Biochemist: The target is a DUF4440 domain-containing protein from the Rhodococcus erythropolis group, possibly just one domain of it.

Target sequence: MTHARTPADLHRLFGGALERRDLEALISLFDDEAVLDMGGELVSGQDNLRDALSAYLALDLTMEISTRSVHESGGIALLAAEWKSAPRTNPSLISEGVSVEVARRQPDGRWLFLVDVPSFGAN

Starting binder, a 90-residue minibinder: GKLVLTKEEFEELYEEEAEKDEELGNLLEVALMLAAAVEPLIRKLGIAYDFRLRVSWEDEDGEIVSRLVDIKVYMDEDGRLIIELEEVEE

The two are predicted to dock like this:
């Protein structure tokens, strides 16, 4: 399993795992203490994260993720990404937005998502 | 434009209108897919999901149409999944 050696690797690895529909690879990118912002309500716990990702993977969607910015200091990074998603059966129907994440570097040097805000600025 | 309906009513509206009204059909399709993605967490935790998305498509003339929408998904007191769909004026 590949690891994020830079904060931006997280977006690339996440996009790749989504394309492969690899739930375990997706989960592995998140810190044990990670939280997901559901539009102002914070959801925590690996079980809840797994449920959210699993439900998303059951849908027949494409996802493109492009890193917009990275601001790193002291083993903490603030990331922003532009994402675009479309149904495979209707690829011209594009949904898009900006996500913001906080990532934290681990003792072994790999980076993990700690906070994920999938629709920053929309809420 | 604000629609507030159960998931089942949204599905019925999509089936009735998608071939007749491209814009409405596309917005309904996106709302239904988002609702499906979040439904397990909403049912498990009793939370609401509130998302603002830009939705775009190519019309019959080849022009890109773009709309900004708010989609909210939650359960009512009877355990029915409710979807709110509202076009945001820019």
């Amino acid at each position: 399993m590949t690891h994020a050696r830079t904060p931006a690797d997280l977006h690339r690895l996440f996009g790749g795992a989504l394309e492969r529909r690899d739930l375990e690879a997706l989960i592995s990118l998140f810190d044990d203490e990670a939280v997901l912002d559901m539009g102002g309500e914070l959801v925590s716990g690996q079980d809840n994260l797994r449920d959210a990702l699993s439900a998303y993977l059951a849908l027949d969607l494409t996802m493109e993720i492009s890193t917009r910015s990275v601001h790193e200091s002291g083993g903490i990074a603030l990331l922003a990404a532009e994402w675009k998603s479309a149904p495979r059966t209707n690829p011209s129907l594009i949904s898009e937005g900006v996500s913001v994440e906080v990532a934290r570097r681990q003792p072994d040097g790999r980076w993990l998502f700690l906070v994920d805000v999938p629709s920053f600025g929309a809420n | 434009g604000k629609l507030v309906l159960t998931k089942e009513e949204f599905e019925e509206l999509y089936e009735e209108e998608a071939e007749k009204d491209e814009e409405l059909g596309n917005l309904l399709e996106v709302a239904l897919m988002l609702a499906a993605a979040v439904e397990p967490l909403i049912r498990k935790l009793g939370i609401a999901y509130d998302f603002r998305l830009r939705v775009s498509w190519e019309d019959e003339d080849g022009e890109i149409v773009s709309r900004l929408v708010d989609i909210k998904v939650y359960m009512d007191e009877d355990g029915r999944l409710i979807i709110e769909l509202e076009e945001v004026e820019e």

Where is the site?

Structural biologist: It spans a target helix carrying N48 and D51, strands carrying W83 and E96, and loops carrying M38, L93 and S119. The binder meets it mainly with its second helix, its second strand and the loop between them. All structures and binding outcomes here are computed, not measured.

Biochemist: How would you tag the variant with K44A, L45Y and R52H: better, worse or tie?

Structural biologist: Worse, by prediction. On the binder's helix, A44 loses the lysine's salt bridge to target D51 and hydrogen bond to target N48. Binder Y45 hydrogen-bonds to both but leaves target V43, while H52, on the strand, keeps the backbone bond to target S119. The lost charge pair may matter, but three edits share the result.

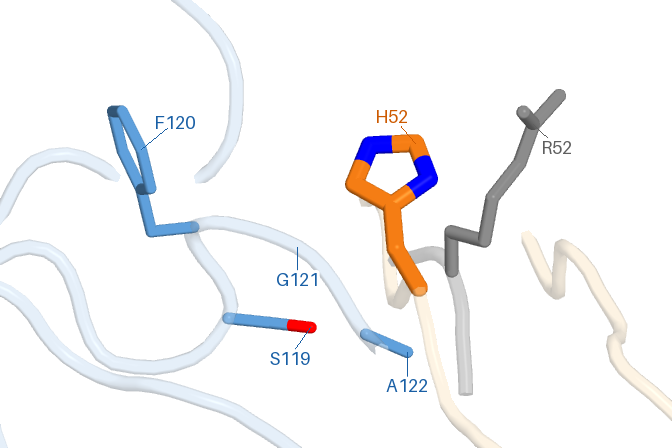
R52H beside target S119 and G121, with the old side chain gray, the new one orange and target residues blue. Here and below, any dashes link polar atoms that lie close in one sampled model; only those that persist from model to model count as bonds in the text.

Biochemist: Does A36F improve binding?

Structural biologist: No, predicted binding is far worse, with no reliable pose. This helix alanine only grazes target A55 and L59, so there may be no room for a ring.

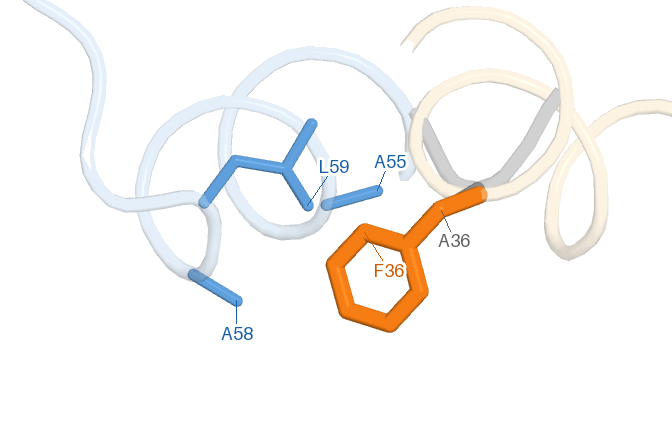
A36F overlaid on the earlier pose, near target A55 and L59.

Biochemist: Should E29D, I47V and A48Q together bind worse than the running best?

Structural biologist: Yes, far worse in the prediction, which cannot place the binder confidently. Binder E29 originally hydrogen-bonds to target N90 and touches L93, while loop residues I47 and A48 lie by target M38 and E41. No single edit can be blamed.

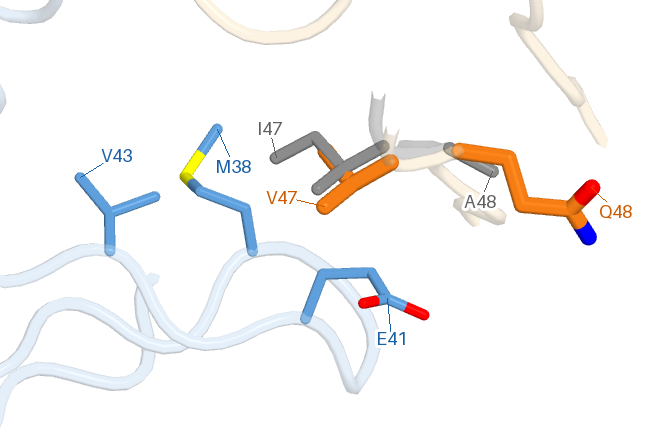
I47V and A48Q near target M38, E41 and V43.

Biochemist: Better, worse or tie for N26F?

Structural biologist: Far worse, as modelled, and the pose is uncertain. The helix asparagine rests against target L93. Phenylalanine might seem a natural partner for leucine, but perhaps it is too bulky here.

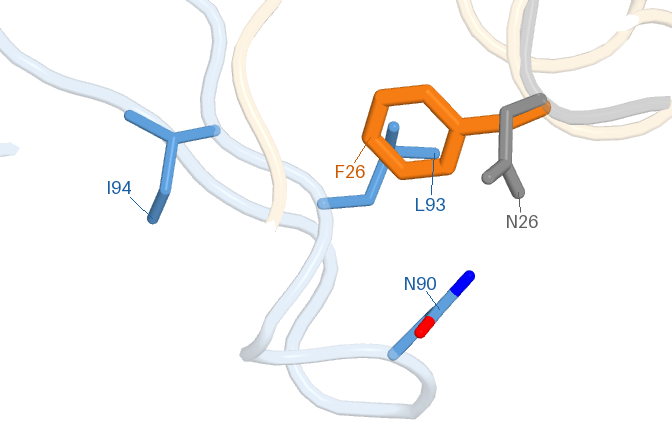
N26F overlaid on the earlier pose, near target N90 and L93.

Biochemist: Does W57Y help?

Structural biologist: No, computed binding falls sharply, and no dependable pose emerges. The tryptophan on the binder's strand also covers target L93, and a smaller, more polar ring may do that poorly.

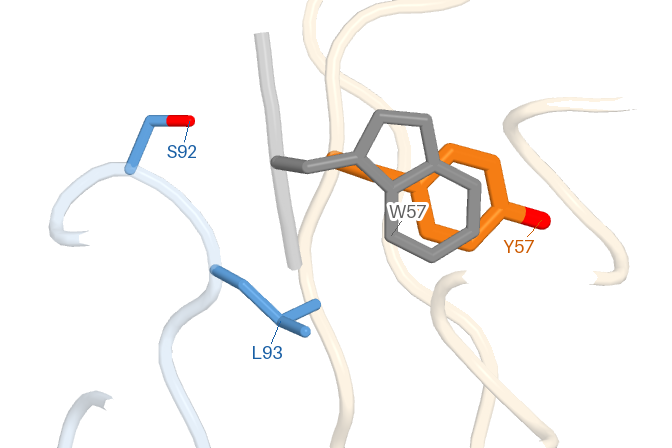
W57Y overlaid on the earlier pose, near target S92 and L93.

Biochemist: Would you expect weaker binding with K44H, A48S and Y49F?

Structural biologist: Yes, much weaker is predicted, without a trustworthy pose. Histidine, being shorter and mostly neutral, is a doubtful substitute for the lysine at target D51. But binder positions 48 and 49, both near target M38, change too, so the cause stays open.

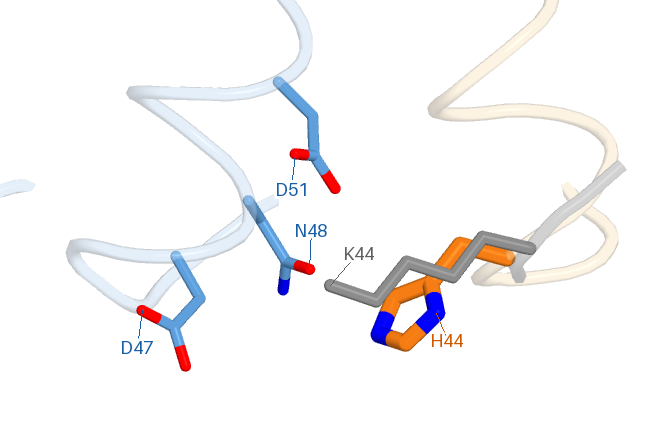
K44H near target D47, N48 and D51.

Biochemist: How would you rate I47M?

Structural biologist: Worse, by prediction. In the binder's loop, methionine keeps the isoleucine's contacts with target M38 and E41 and adds V43. Contacts don't explain the drop, though a flexible chain may cost more to hold still than a branched one.

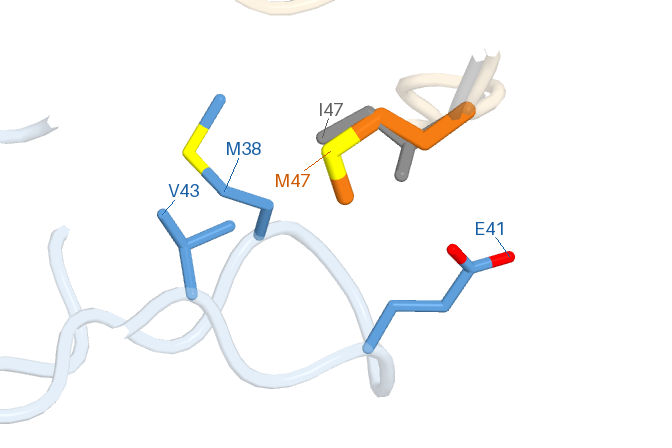
I47M beside target M38, E41 and V43.

Biochemist: Does F51Q strengthen binding?

Structural biologist: Yes, predicted binding goes up, and this becomes the running best. The phenylalanine on the binder's strand touches target W83, P118 and S119. Glutamine loses P118, and neighboring binder R52 loses its backbone bond to target S119. Those losses don't explain a gain, but a flexible polar side chain may suit this partly polar spot.

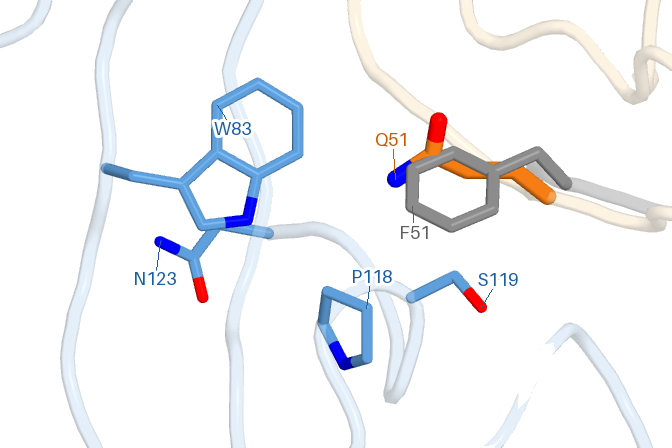
F51Q near target W83, P118 and S119.

Biochemist: Should E29K, K44Y and Y49D bind worse than that?

Structural biologist: Yes, far worse by computation. Binder K29 stays on target L93 but loses the hydrogen bond to N90. Binder Y44 makes no lasting contact, giving up target N48 and D51, while binder D49 still touches target M38. Two polar attachments vanish together, and either could matter.

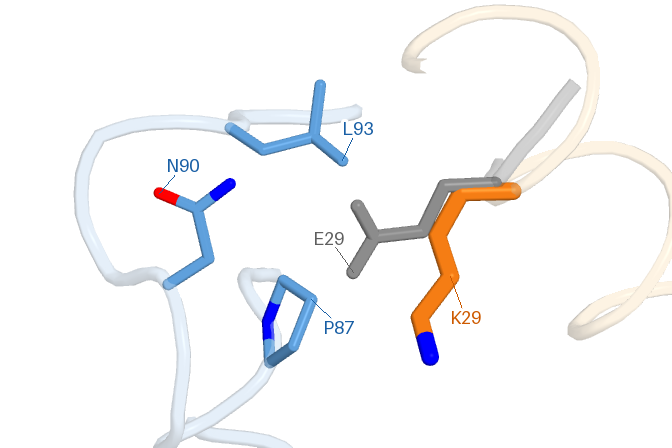
E29K near target P87, N90 and L93.

Biochemist: What is the verdict on M33L, I47H and R54N?

Structural biologist: Far worse, in the prediction. Binder L33 retains target L61 and P87. Binder H47 hydrogen-bonds to target E41 but leaves M38, and binder A48 loses a backbone bond to that glutamate. Binder N54 gains a bond to target E96 but loses one to N123. Uncovering the methionine may hurt, though nothing isolates that.

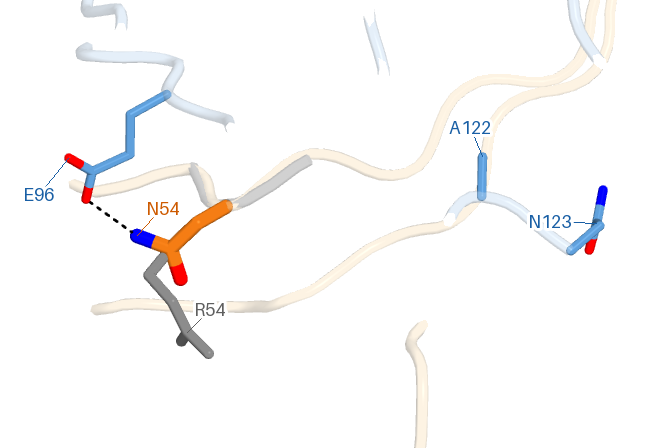
R54N near target E96, A122 and N123.

Biochemist: Do N26I, V30L and K44R raise affinity?

Structural biologist: No, predicted affinity drops a long way. Binder R44 keeps the salt bridge to target D51 but not the bond to N48. Binder L30 still meets target L93, but binder I26 hardly reaches it and E29 slips off it. Other helix contacts change too, suggesting that the helix shifts.

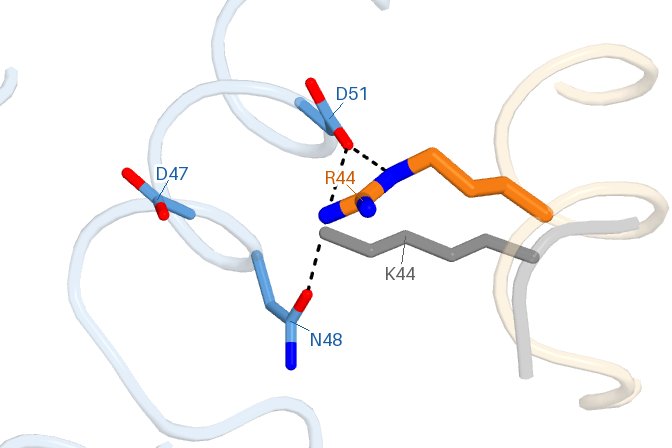
K44R near target D47, N48 and D51.

Biochemist: Should R54N alone bind worse than the running best?

Structural biologist: Yes, it is predicted to be worse, though less severely than with M33L and I47H. Asparagine preserves the strand's backbone pairing with target E96 and adds a hydrogen bond there, but loses arginine's bond to the backbone of target N123. Arginine's reach, and its positive charge beside a glutamate, may be worth more.

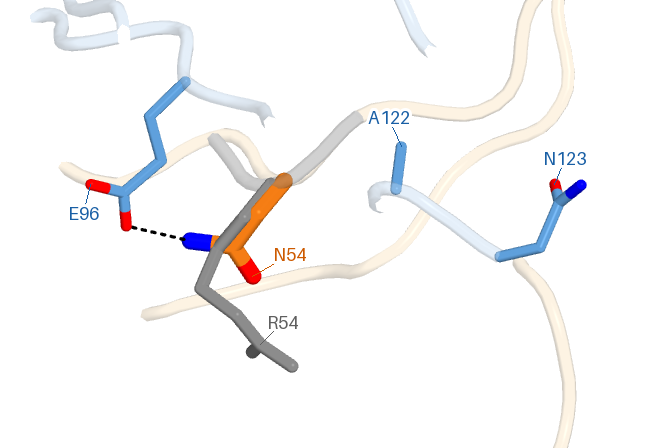
R54N beside target E96 and N123.

Biochemist: Better, worse or tie for K44Y alone?

Structural biologist: Far worse, as modelled. Tyrosine holds neither target N48 nor D51, and a new hydrogen bond from binder Q51 to target S119 doesn't compensate. This points to a need for positive charge at position 44, and could account for the earlier triple containing K44Y.

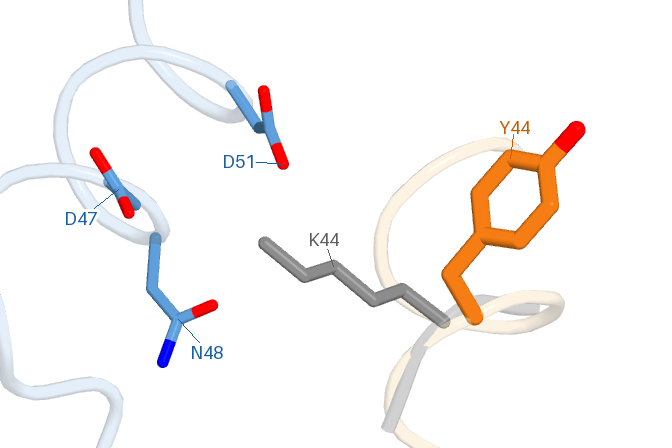
K44Y near target N48 and D51.

Biochemist: Does M33Q improve binding?

Structural biologist: Yes, predicted binding rises, so it joins F51Q in the running best. The helix methionine touches target L61 and P87, whereas glutamine keeps only P87. Binder R52 regains its backbone bond to target S119 and meets A122, while binder R54 releases target N123. The gain may come from this resettling, since local contacts don't explain it.

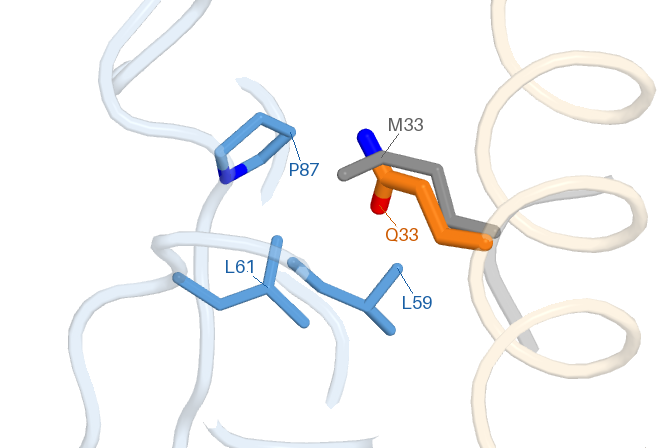
M33Q near target L59, L61 and P87.

Biochemist: Should L45N, I47V and D61N together weaken binding?

Structural biologist: No, they are predicted to strengthen it, and all three carry forward. Binder N45 keeps target V43 and hydrogen-bonds to N48, which the leucine merely touched. Binder V47 adds target V43 to M38 and E41. Binder loop position 61 has no stable contact either way. Binder E29 and K44 lose their hydrogen bonds to target N90 and N48, but the salt bridge survives. The credit is shared, and I47V's earlier poor showing evidently depended on context.

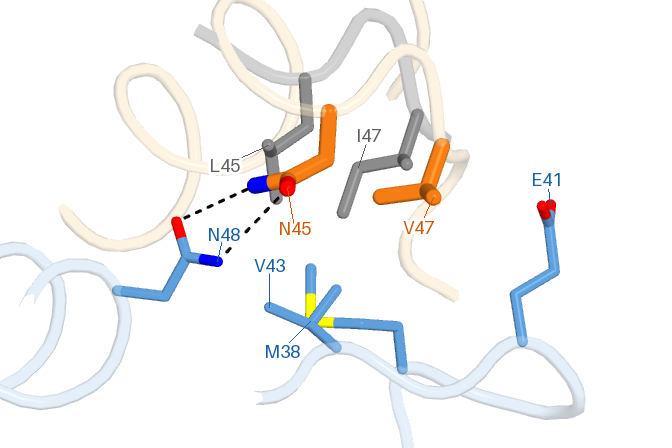
I47V and L45N near target M38, E41, V43 and N48.

Biochemist: How would you tag R52T?

Structural biologist: A predicted tie, so the arginine stays. Threonine loses contact with target A122 but keeps the bond to S119. That bond uses the binder's backbone, which probably explains the tolerance.

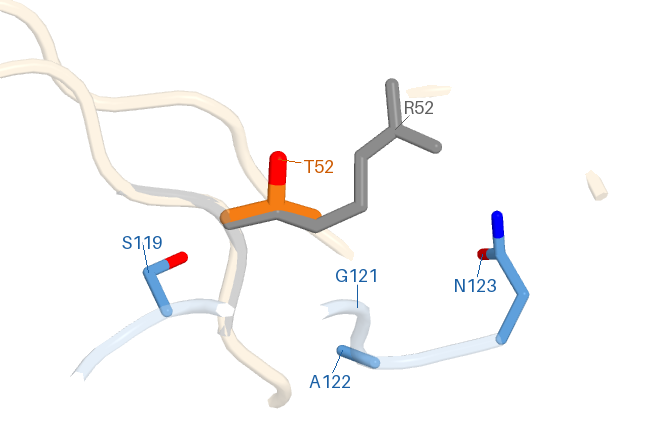
R52T near target S119 and A122.

Biochemist: Does D70N help?

Structural biologist: No, predicted binding stays about the same, and the edit is not kept. On the binder's third strand, aspartate has no persistent contact and asparagine only brushes target A122, so the charge seems to matter little.

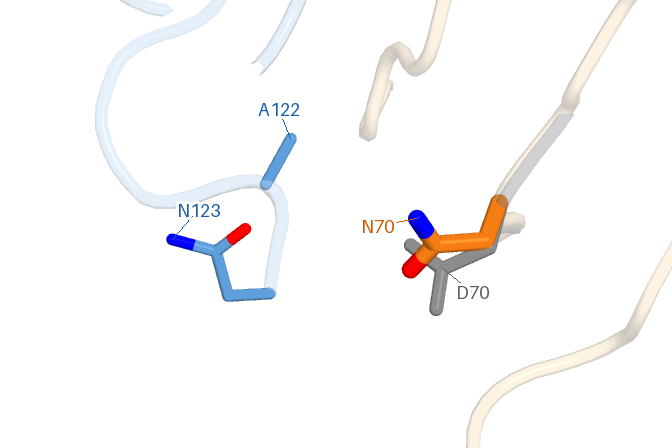
D70N near target A122 and N123.

Biochemist: Should K44R alone bind worse than the running best?

Structural biologist: No, about the same by prediction, so the lysine stays. Arginine keeps the salt bridge to target D51, hydrogen-bonds to N48 and touches D47, with no evident benefit. Either long cation seems to serve. That casts suspicion on N26I and V30L in the earlier triple, although the background differed.

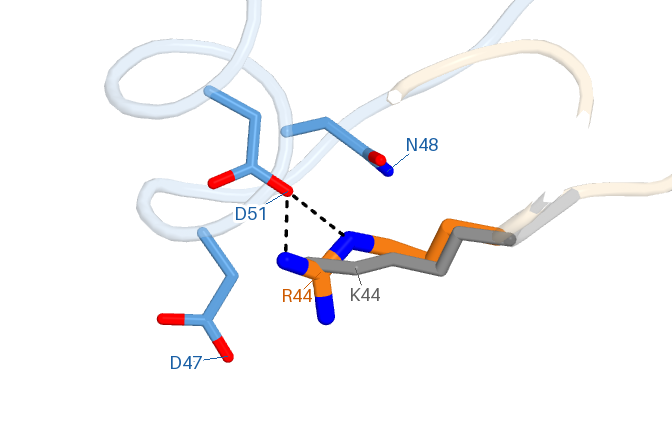
K44R beside target D47, N48 and D51.

Biochemist: Which design is best overall?

Structural biologist: The one carrying M33Q, L45N, I47V, F51Q and D61N. It is predicted to bind far better than the start, with a confidently modelled interface.

Final sequence: GKLVLTKEEFEELYEEEAEKDEELGNLLEVALQLAAAVEPLIRKNGVAYDQRLRVSWEDENGEIVSRLVDIKVYMDEDGRLIIELEEVEE

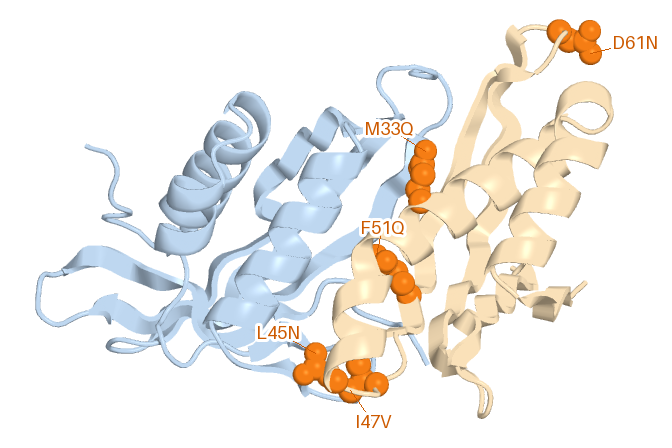
The final complex, with the target pale blue, the binder pale orange and side chains that differ from the start as orange spheres.

Biochemist: So what does this target want from a binder?

Structural biologist: The predictions favor a long, positive side chain at binder position 44, facing target D51. Target L93 is best covered by binder W57 alongside N26, E29 and V30. Around target M38 they favor the nonpolar surfaces of binder L41, V47 and Y49, with N45 bonding to target N48, though V47 and N45 succeed only as part of a group.

The binder's strand supplies backbone hydrogen bonds from positions 50, 52, 54 and 56 to target M38, S119, E96 and I94, respectively, while binder L53 rests on target W83. Position 52 tolerates threonine, but 54 prefers arginine to asparagine. Glutamine is favored over the original hydrophobic residues at 33 and 51.

The predictions argue against phenylalanine at binder positions 26 and 36, methionine at 47, tyrosine at 57 and losing the charge at 44. Extra contacts alone are no reason to expect tighter binding.